Biochemist: A glutamate beside a proline, in a loop leading to a pair of histidines, marks this site on a putative lysine-rich arabinogalactan protein 19 from an unclassified Streptomyces.

The target sequence is MDGADADPVALARLLELAVAALHETRPEQLWSLAFTELLDALDADLAVRKAEEWSPGEGTVRLWTPEGPAHHLLGPEQLDVIRTGYPFVDHYVAGHPLEPLTARATAGAHAWRHAAPAGQLRDALGSTDILGLPLPRPEKGAIHGCLLHRTGRRPFTPAHLAYARRAQPVIAAVEAHAAHLRAWRTTPGGPEAATVREERAAALGLTPREITVLALLAEARTASAIAQRLGISPRTVHRHLAHLYRKFGTRDRLATVLRARETGVL

The starting minibinder is GNKKFAKELKEKAQKEFDEMAKKATEEQRYELRMWLDSLDDALDALAETDDPEEARRLARKALRIYRLLRFPMSFV

Backbone model:
């Protein structure tokens, strides 16, 4: 292999992800960091994570878009296709190396194009190419991973596969870190401060986006500045503000920020 | 053109939202509304842009969101 040099920019991005992941104390935010990077670096539309072994009807499925997590929007038919519609497990169980591959490379391009799951994923998600990023499990024989989807007949390139090969150990470390954080949060004496703030936010029914908007509001940013920072419309920001006002029992931004500080959400 | 595509997709997405909102909880309606607003914003921008690359990105975003909205409430 003579030309498999990693792009220095890609390696710098992955180093920054690894450093950020070491500082993150909340498992779901840790996965959001990872998938934000993967979706951006691969210019992908959807990322899927299986939280357990791949099997029909039993694995927990998480879904990300560039706009954020979206797995709560999936219906039963989409979940069924996502849980069962990929060729990767058979490939790796046959003993092949745990390297990132596309579904076409795994199953054969002709066979995959004519496979019923390929059509179902195209119809349900718009997916026209799928990259599998396998992750080893601690126990023998278990294989799982992340799946990246591109739409619009935009195949993953050799550069994308090279990036994925470099990202794979970082994503595996993220998974291990998330598992440790999950176990640690249930251990007496764990990270109580982050848990308390999360509990207070949860008691008020705050979504992750609302928490972000609230933090930017506390920085004295206008609705337009918040919209620009978050890549959403001012109309959408105003709707988040209305929900925040309702949840805090206030009618304006100053009262909301003061109440949030008083209750310990900020 | 882009304006016709945007108008038609907005109407389809609103129709899907209206049907699902009838059975949705208050929190589900809030979530659906946030996704519908994101789609509408992308389509408004699509209708106004002269940049072909920006138009392609916005159309992809809009279709991605529409597909999620089309299926989310099959069990609601």
């Amino acid at each position: 292999m003579d030309g498999a040099d990693a792009d220095p920019v890609a390696l710098a991005r992955l180093l920054e992800l690894a450093v950020a992941a070491l500082h993150e104390t909340r498992p779901e935010q840790l996965w959001s960091l990872a998938f934000t990077e993967l979706l951006d670096a691969l210019d992908a539309d959807l990322a899927v994570r299986k939280a357990e072994e791949w099997s029909p009807g039993e694995g927990t499925v998480r879904l990300w878009t560039p706009e954020g997590p979206a797995h709560h929007l999936l219906g039963p038919e989409q979940l069924d296709v996502i849980r069962t519609g990929y060729p990767f497990v058979d490939h790796y169980v046959a003993g092949h190396p745990l390297e990132p591959l596309t579904a076409r490379a795994t199953a054969g391009a002709h066979a995959w194009r004519h496979a019923a799951p390929a059509g179902q994923l195209r119809d349900a998600l718009g997916s026209t190419d799928i990259l599998g990023l396998p992750l080893p499990r601690p126990e023998k024989g278990a294989i799982h991973g992340c799946l990246l989807h591109r739409t619009g007949r935009r195949p993953f390139t050799p550069a994308h596969l090279a990036y994925a090969r470099r990202a794979q150990p970082v994503i595996a470390a993220v998974e291990a870190h998330a598992a440790h954080l999950r176990a640690w949060r249930t251990t007496p004496g764990g990270p109580e401060a982050a848990t308390v703030r999360e509990e207070r936010a949860a008691a008020l029914g705050l979504t992750p986006r609302e928490i972000t908007v609230l933090a930017l509001l506390a920085e004295a940013r206008t609705a337009s500045a918040i919209a620009q920072r978050l890549g959403i419309s001012p109309r959408t920001v105003h709707r988040h503000l209305a929900h925040l006002y309702r949840k805090f029992g206030t009618r304006d931004r100053l009262a909301t920020v003061l109440r949030a500080r008083e209750t310990g959400v900020l | 053109g882009n304006k016709k595509f945007a108008k038609e997709l907005k109407e389809k997405a609103q129709k899907e939202f209206d049907e699902m909102a009838k059975k949705a909880t208050e929190e589900q309606r809030y979530e659906l509304r946030m996704w519908l607003d994101s789609l509408d914003d992308a389509l408004d921008a699509l209708a106004e842009t002269d940049d072909p690359e920006e138009a392609r990105r916005l159309a992809r975003k809009a279709l991605r969101i529409y597909r999620l909205l089309r299926f989310p409430m099959s069990f609601v």

Structural biologist: Every structure and outcome here is computed, with no binding measured. Helices 2 and 3 of the binder face the site. Each mutant is compared with the baseline, the best design so far.

Biochemist: What does Pro72→Leu do in helix 3?

Structural biologist: Predicted binding is far stronger, and this becomes the baseline. Proline only grazes the target's Leu74 and Gly75. In a shifted pose, leucine rests against target Leu73 while its backbone hydrogen-bonds to Gln78. Both the larger nonpolar side chain and a backbone better suited to a helix may help.

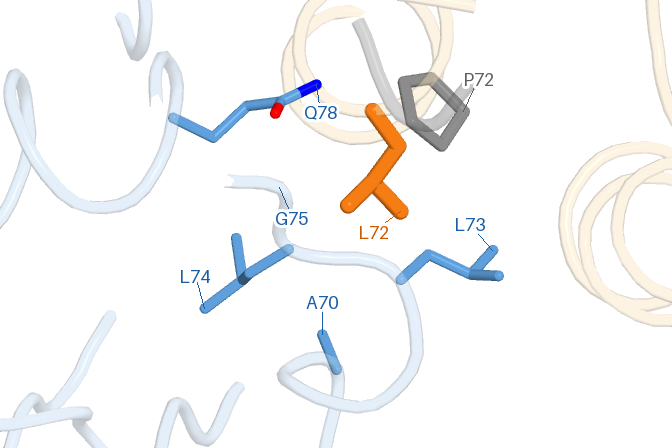
Pro72→Leu near target Leu73 and Gln78, with the old side chain gray, the new one orange and target residues blue. In every panel, a dashed line is a polar contact in that particular model; only those that persist from model to model count as bonds in the text.

Biochemist: And next door, Phe71→His?

Structural biologist: The modelled interface deteriorates sharply. Phenylalanine nestles among the target's Gln78, Val81, Ile82, Ala124 and Leu125. Histidine keeps only Gln78 and Ala124, and the binder moves. A smaller, polar ring seems a poor match for this largely hydrophobic patch.

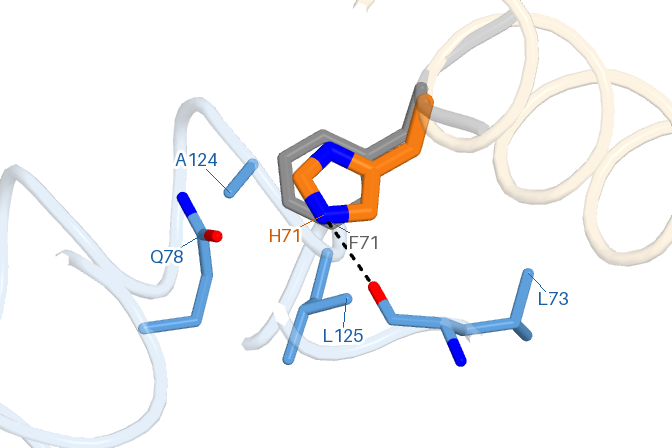
Phe71→His near target Gln78, Ala124 and Leu125, with the old binder laid onto the new pose.

Biochemist: How about Asp40→Asn/Ser74→Gln/Phe75→Ser?

Structural biologist: It is superior by the score, so all three swaps carry forward. Phe75 leans on the target's Glu77 and Gln78, whereas serine hydrogen-bonds to Gln78 and the backbone of Leu73 and Gly75. Before and after, binder position 40 has no lasting contact and 74 only brushes the target. Ser75 is the likeliest contributor, though this mutant doesn't isolate it.

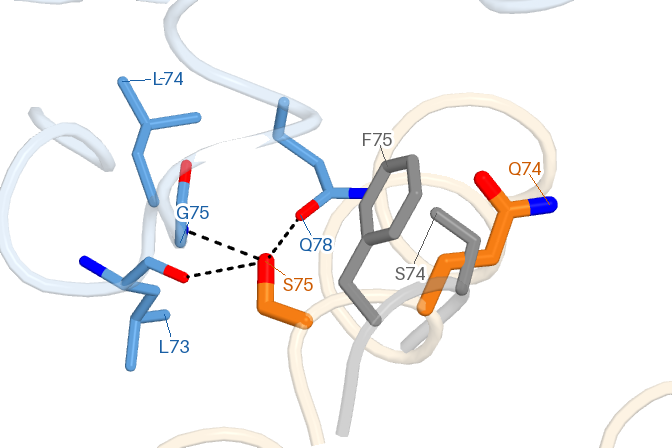
Ser74→Gln/Phe75→Ser near target Leu73, Gly75 and Gln78, with the old binder laid onto the new pose.

Biochemist: What happens with Asp37→Glu/Arg64→Ala/Ser75→Phe?

Structural biologist: Predicted affinity decreases greatly, and the binder has no reliable placement. In the baseline, Asp37 pairs with target Arg235 and Arg239, and Arg64 with target Asp45 and Glu67. Glutamate preserves its charge, but alanine cannot form salt bridges and phenylalanine lacks serine's hydroxyl. Their effects can't be separated.

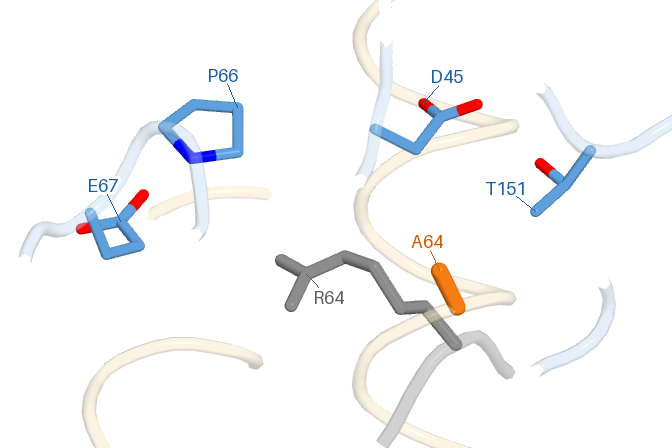
Arg64→Ala near target Asp45, Pro66 and Glu67.

Biochemist: And Glu27→Asp, in helix 2?

Structural biologist: Predicted binding is essentially unchanged, so the baseline stays. Neither acid holds a steady contact with the target, which may be why length matters little here.

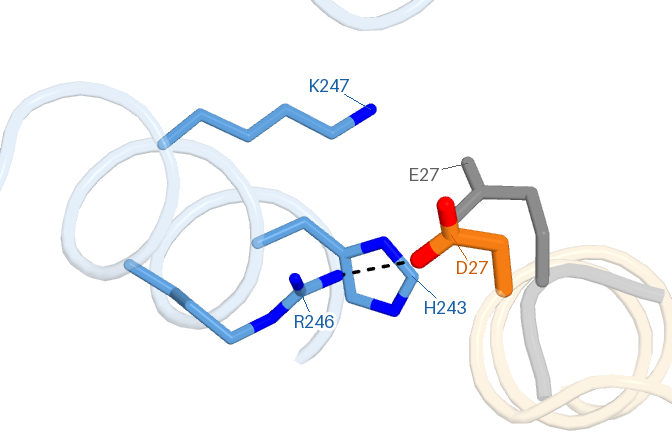
Glu27→Asp with target His243, Arg246 and Lys247.

Biochemist: What about Met34→Leu/Lys61→His/Ser75→His?

Structural biologist: That mutant is far inferior by the score, with no trustworthy pose. Beforehand, Met34 lies against target His240, Lys61 skims target Glu67, and Ser75 makes its hydrogen bonds. Histidine might be too bulky for serine's place, but any of the swaps could contribute.

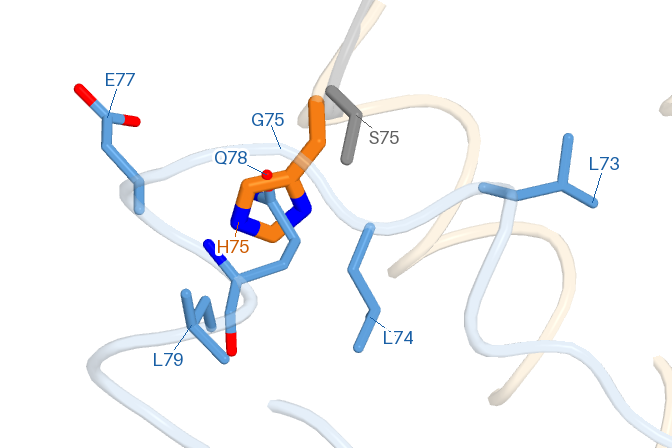
Ser75→His near target Leu73, Gly75 and Gln78, with the mutant laid onto the earlier pose.

Biochemist: How does Ser38→Lys fare?

Structural biologist: The modelled interface improves, and lysine joins the baseline. Serine has no steady partner, while the longer lysine reaches from helix 2 to hydrogen-bond with the backbone of target Glu67. The pose shifts too: binder Glu31 leaves target Leu73 and bonds to the backbone of His71 and His72, so the benefit may be partly indirect.

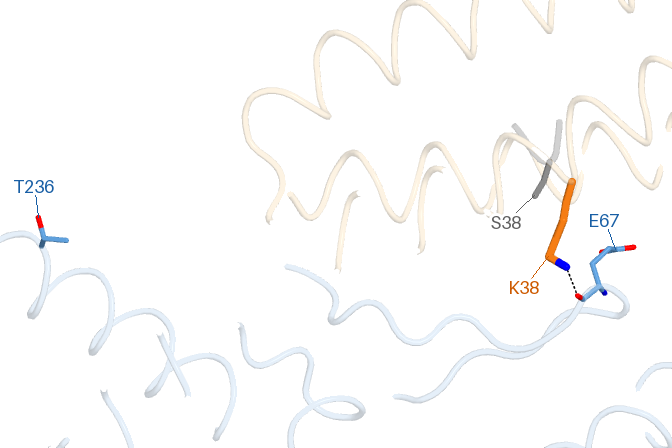
Ser38→Lys with target Glu67 and Thr236.

Biochemist: And Arg64→Gly/Leu72→Ser/Ser75→Asp?

Structural biologist: Predicted binding is much weaker, and no dependable pose emerges. The swaps remove the salt-bridging arginine, replace a leucine now resting on target Ala70 and His72, and put a charge where serine meets the target backbone. Glycine may also loosen helix 3. No single swap can take the blame.

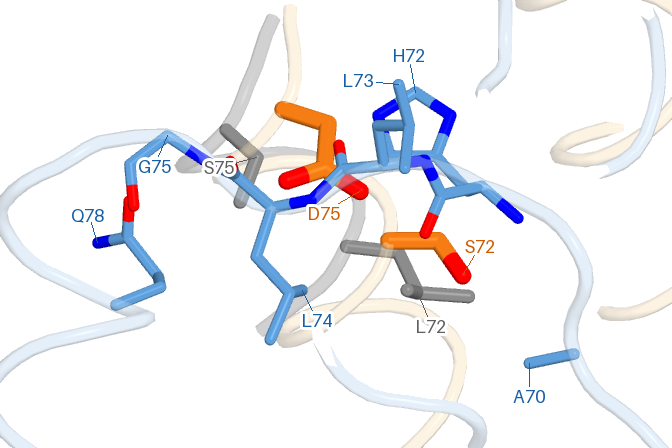
Leu72→Ser/Ser75→Asp near target Ala70, His72 and Gln78, with the mutant laid onto the earlier pose.

Biochemist: What of Arg56→Lys/Leu68→Phe/Gln74→Ser?

Structural biologist: Predicted affinity decreases. Phe68 presses on the target's Leu46, Leu63, Thr65 and Ala70, a surface leucine hardly reaches, and Ser74 hydrogen-bonds to target Gln78. Binder position 56 stays unengaged. However, binder Arg70 loses its bonds to the backbone of target Asp123 and Ala124, and Phe71 loses target Val81. Those losses may outweigh the gains.

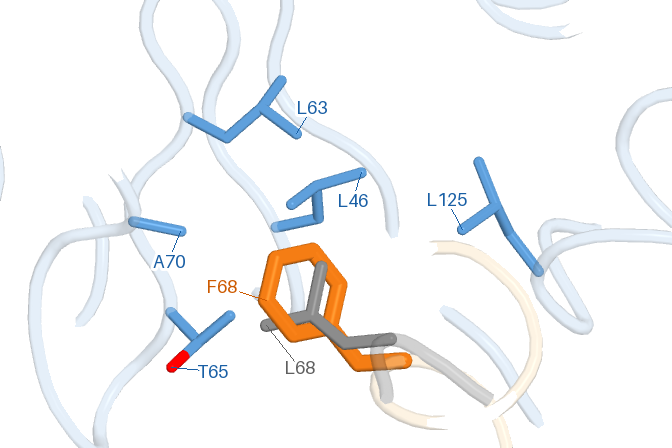
Leu68→Phe with target Leu46, Leu63, Thr65 and Ala70.

Biochemist: And Arg64→Tyr by itself?

Structural biologist: The modelled interface deteriorates badly. Tyrosine touches target Asp45 and Thr65 and hydrogen-bonds to the Asp45 backbone, but the salt bridges to Asp45 and Glu67 disappear, as do binder Arg70's hydrogen bonds. A neutral ring apparently cannot replace a positive charge between two acids.

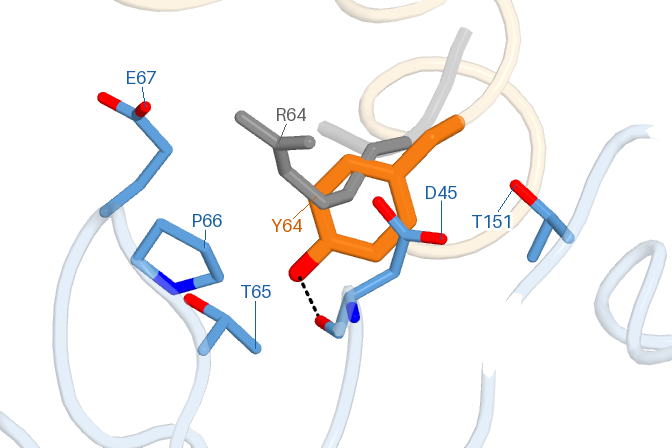
Arg64→Tyr with target Asp45, Thr65 and Glu67.

Biochemist: What does Phe71→Asn do?

Structural biologist: It is inferior by the score. Asparagine touches target Gln78 and bonds to the Ala124 backbone, but gives up Leu74, Val81, Ile82 and Leu125 as the binder shifts. A hydrogen bond seems insufficient payment for that nonpolar packing.

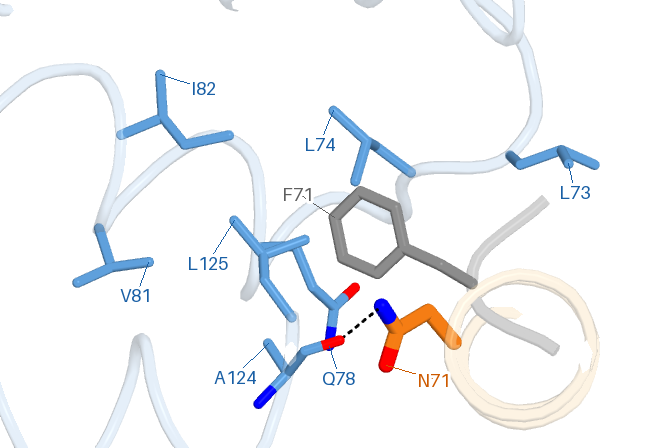
Phe71→Asn with target Gln78, Val81, Ile82 and Ala124.

Biochemist: How about Glu27→Gln/Arg64→Lys/Ser75→Ala?

Structural biologist: Predicted binding is far weaker. Lysine keeps the salt bridge to target Asp45, misses Glu67 and sits near the like-charged Arg154. Alanine touches target Leu74 and Gln78 without serine's hydrogen bonds, and binder position 27 still lacks a partner. Arginine's broad charged head may matter, but so may serine's hydroxyl.

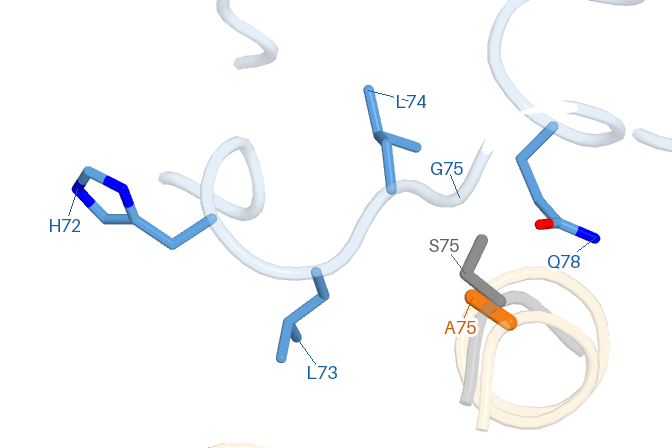
Ser75→Ala with target Leu74, Gly75 and Gln78.

Biochemist: And the charge reversal Arg60→Asp?

Structural biologist: Predicted affinity decreases. Arginine lies against the target's Arg154 despite their like charges, and forms a salt bridge with Asp43. Aspartate engages neither, perhaps because it is short and Asp43 repels it. Binder Glu31 also loses its bonds to the target backbone.

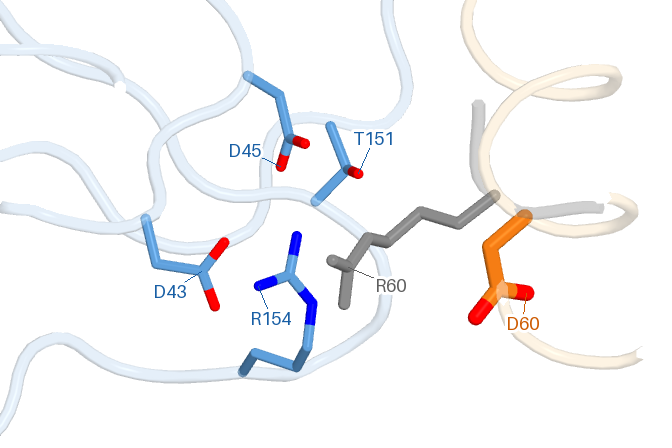
Arg60→Asp with target Asp43 and Arg154.

Biochemist: What happens with Phe71→Asp?

Structural biologist: By the score it is far inferior, and the binder can't be placed with confidence. The ring that covers the target's hydrophobic patch is gone, and burying a carboxylate there would probably be costly.

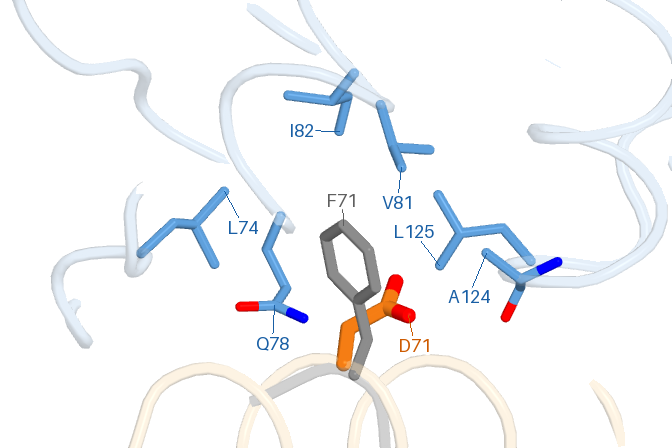
Phe71→Asp near target Val81, Ile82 and Leu125, with the mutant laid onto the earlier pose.

Biochemist: And Arg67→Phe?

Structural biologist: Predicted affinity holds about level, so the baseline keeps arginine. Both side chains lie against target Leu125 and Gly126, suggesting that packing counts for more than charge here. Binder Arg70 loses its bond to target Ala124 at no evident cost.

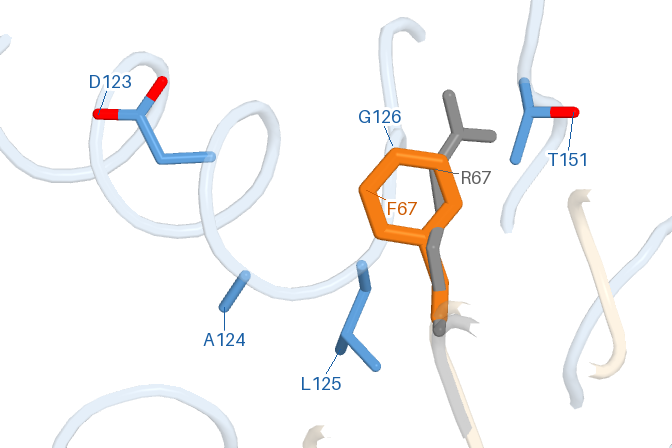
Arg67→Phe with target Leu125 and Gly126.

Biochemist: How does Lys61→His fare alone?

Structural biologist: Predicted binding is weaker. Lysine runs alongside target Glu67, which histidine scarcely reaches, and binder Glu31 loses its bonds to the target backbone. A long, positive side chain plausibly suits that acid better than a mostly neutral ring.

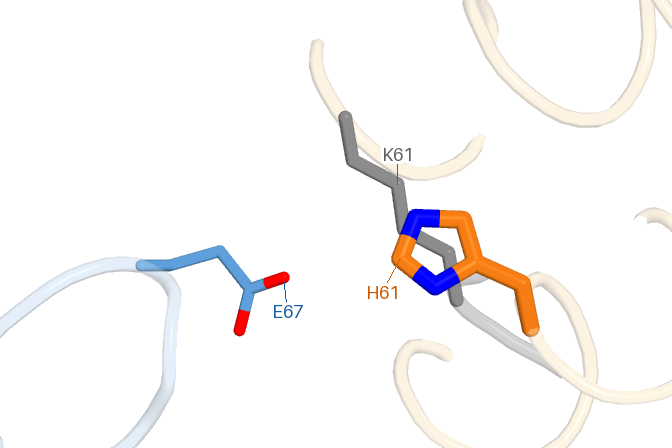
Lys61→His with target Glu67.

Biochemist: What about Gln28→Ser/Arg60→Gln/Phe71→Asn?

Structural biologist: The modelled interface deteriorates greatly. Serine loses glutamine's contact with target His72, Gln60 lacks the salt bridge to target Asp43, and Asn71 again abandons most of the hydrophobic patch. The drop exceeds that of Phe71→Asn alone, so the other swaps probably add to it.

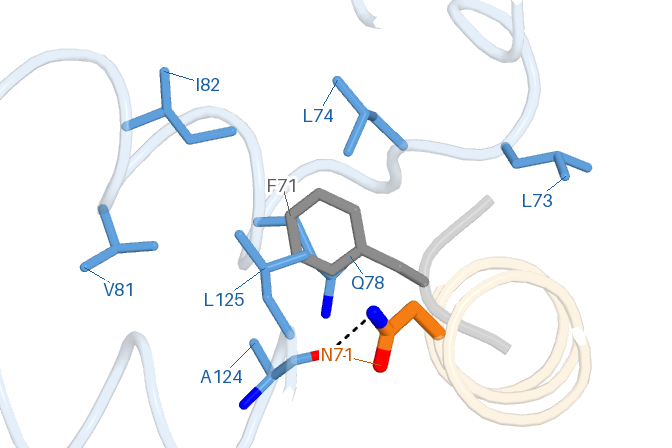
Phe71→Asn with target Leu74, Gln78, Ala124 and Leu125.

Biochemist: Which design is best overall?

Structural biologist: The one carrying Ser38→Lys/Asp40→Asn/Pro72→Leu/Ser74→Gln/Phe75→Ser. It is far superior to the start by the score, and its interface is confidently predicted.

Its sequence is GNKKFAKELKEKAQKEFDEMAKKATEEQRYELRMWLDKLNDALDALAETDDPEEARRLARKALRIYRLLRFLMQSV

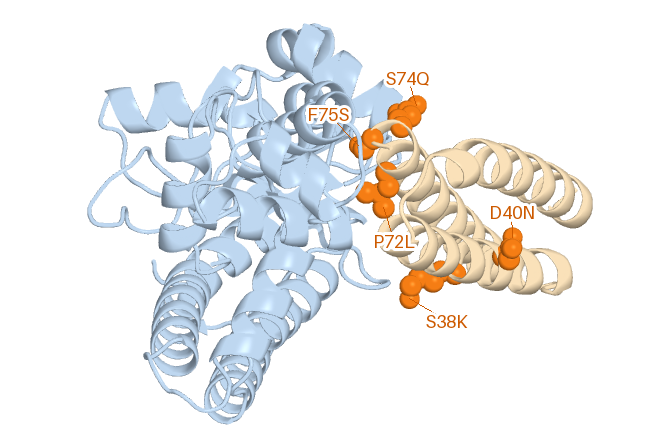
The whole final complex, with the target pale blue, the binder pale orange and side chains that differ from the start as orange spheres.

Biochemist: So what does this target want from a binder?

Structural biologist: On helix 3, the predictions favor phenylalanine at 71 for the hydrophobic patch and arginine at 64 to bridge the target's Asp45 and Glu67, supported by long, positive side chains at binder positions 60 and 61. They prefer leucine to proline at 72 and probably a small hydrogen-bonding serine at 75, although that position only changes alongside others. On helix 2, they favor Lys38 reaching the backbone of the target loop, which binder Glu31 also grips.

Binder positions 27 and 67 tolerate the single swaps tried. The things to avoid are polar or charged residues at 71, loss of the arginine at 64, an acid at 60 and histidine at 61. Extra bulk, as at 68, deserves caution when its new contacts come with losses elsewhere.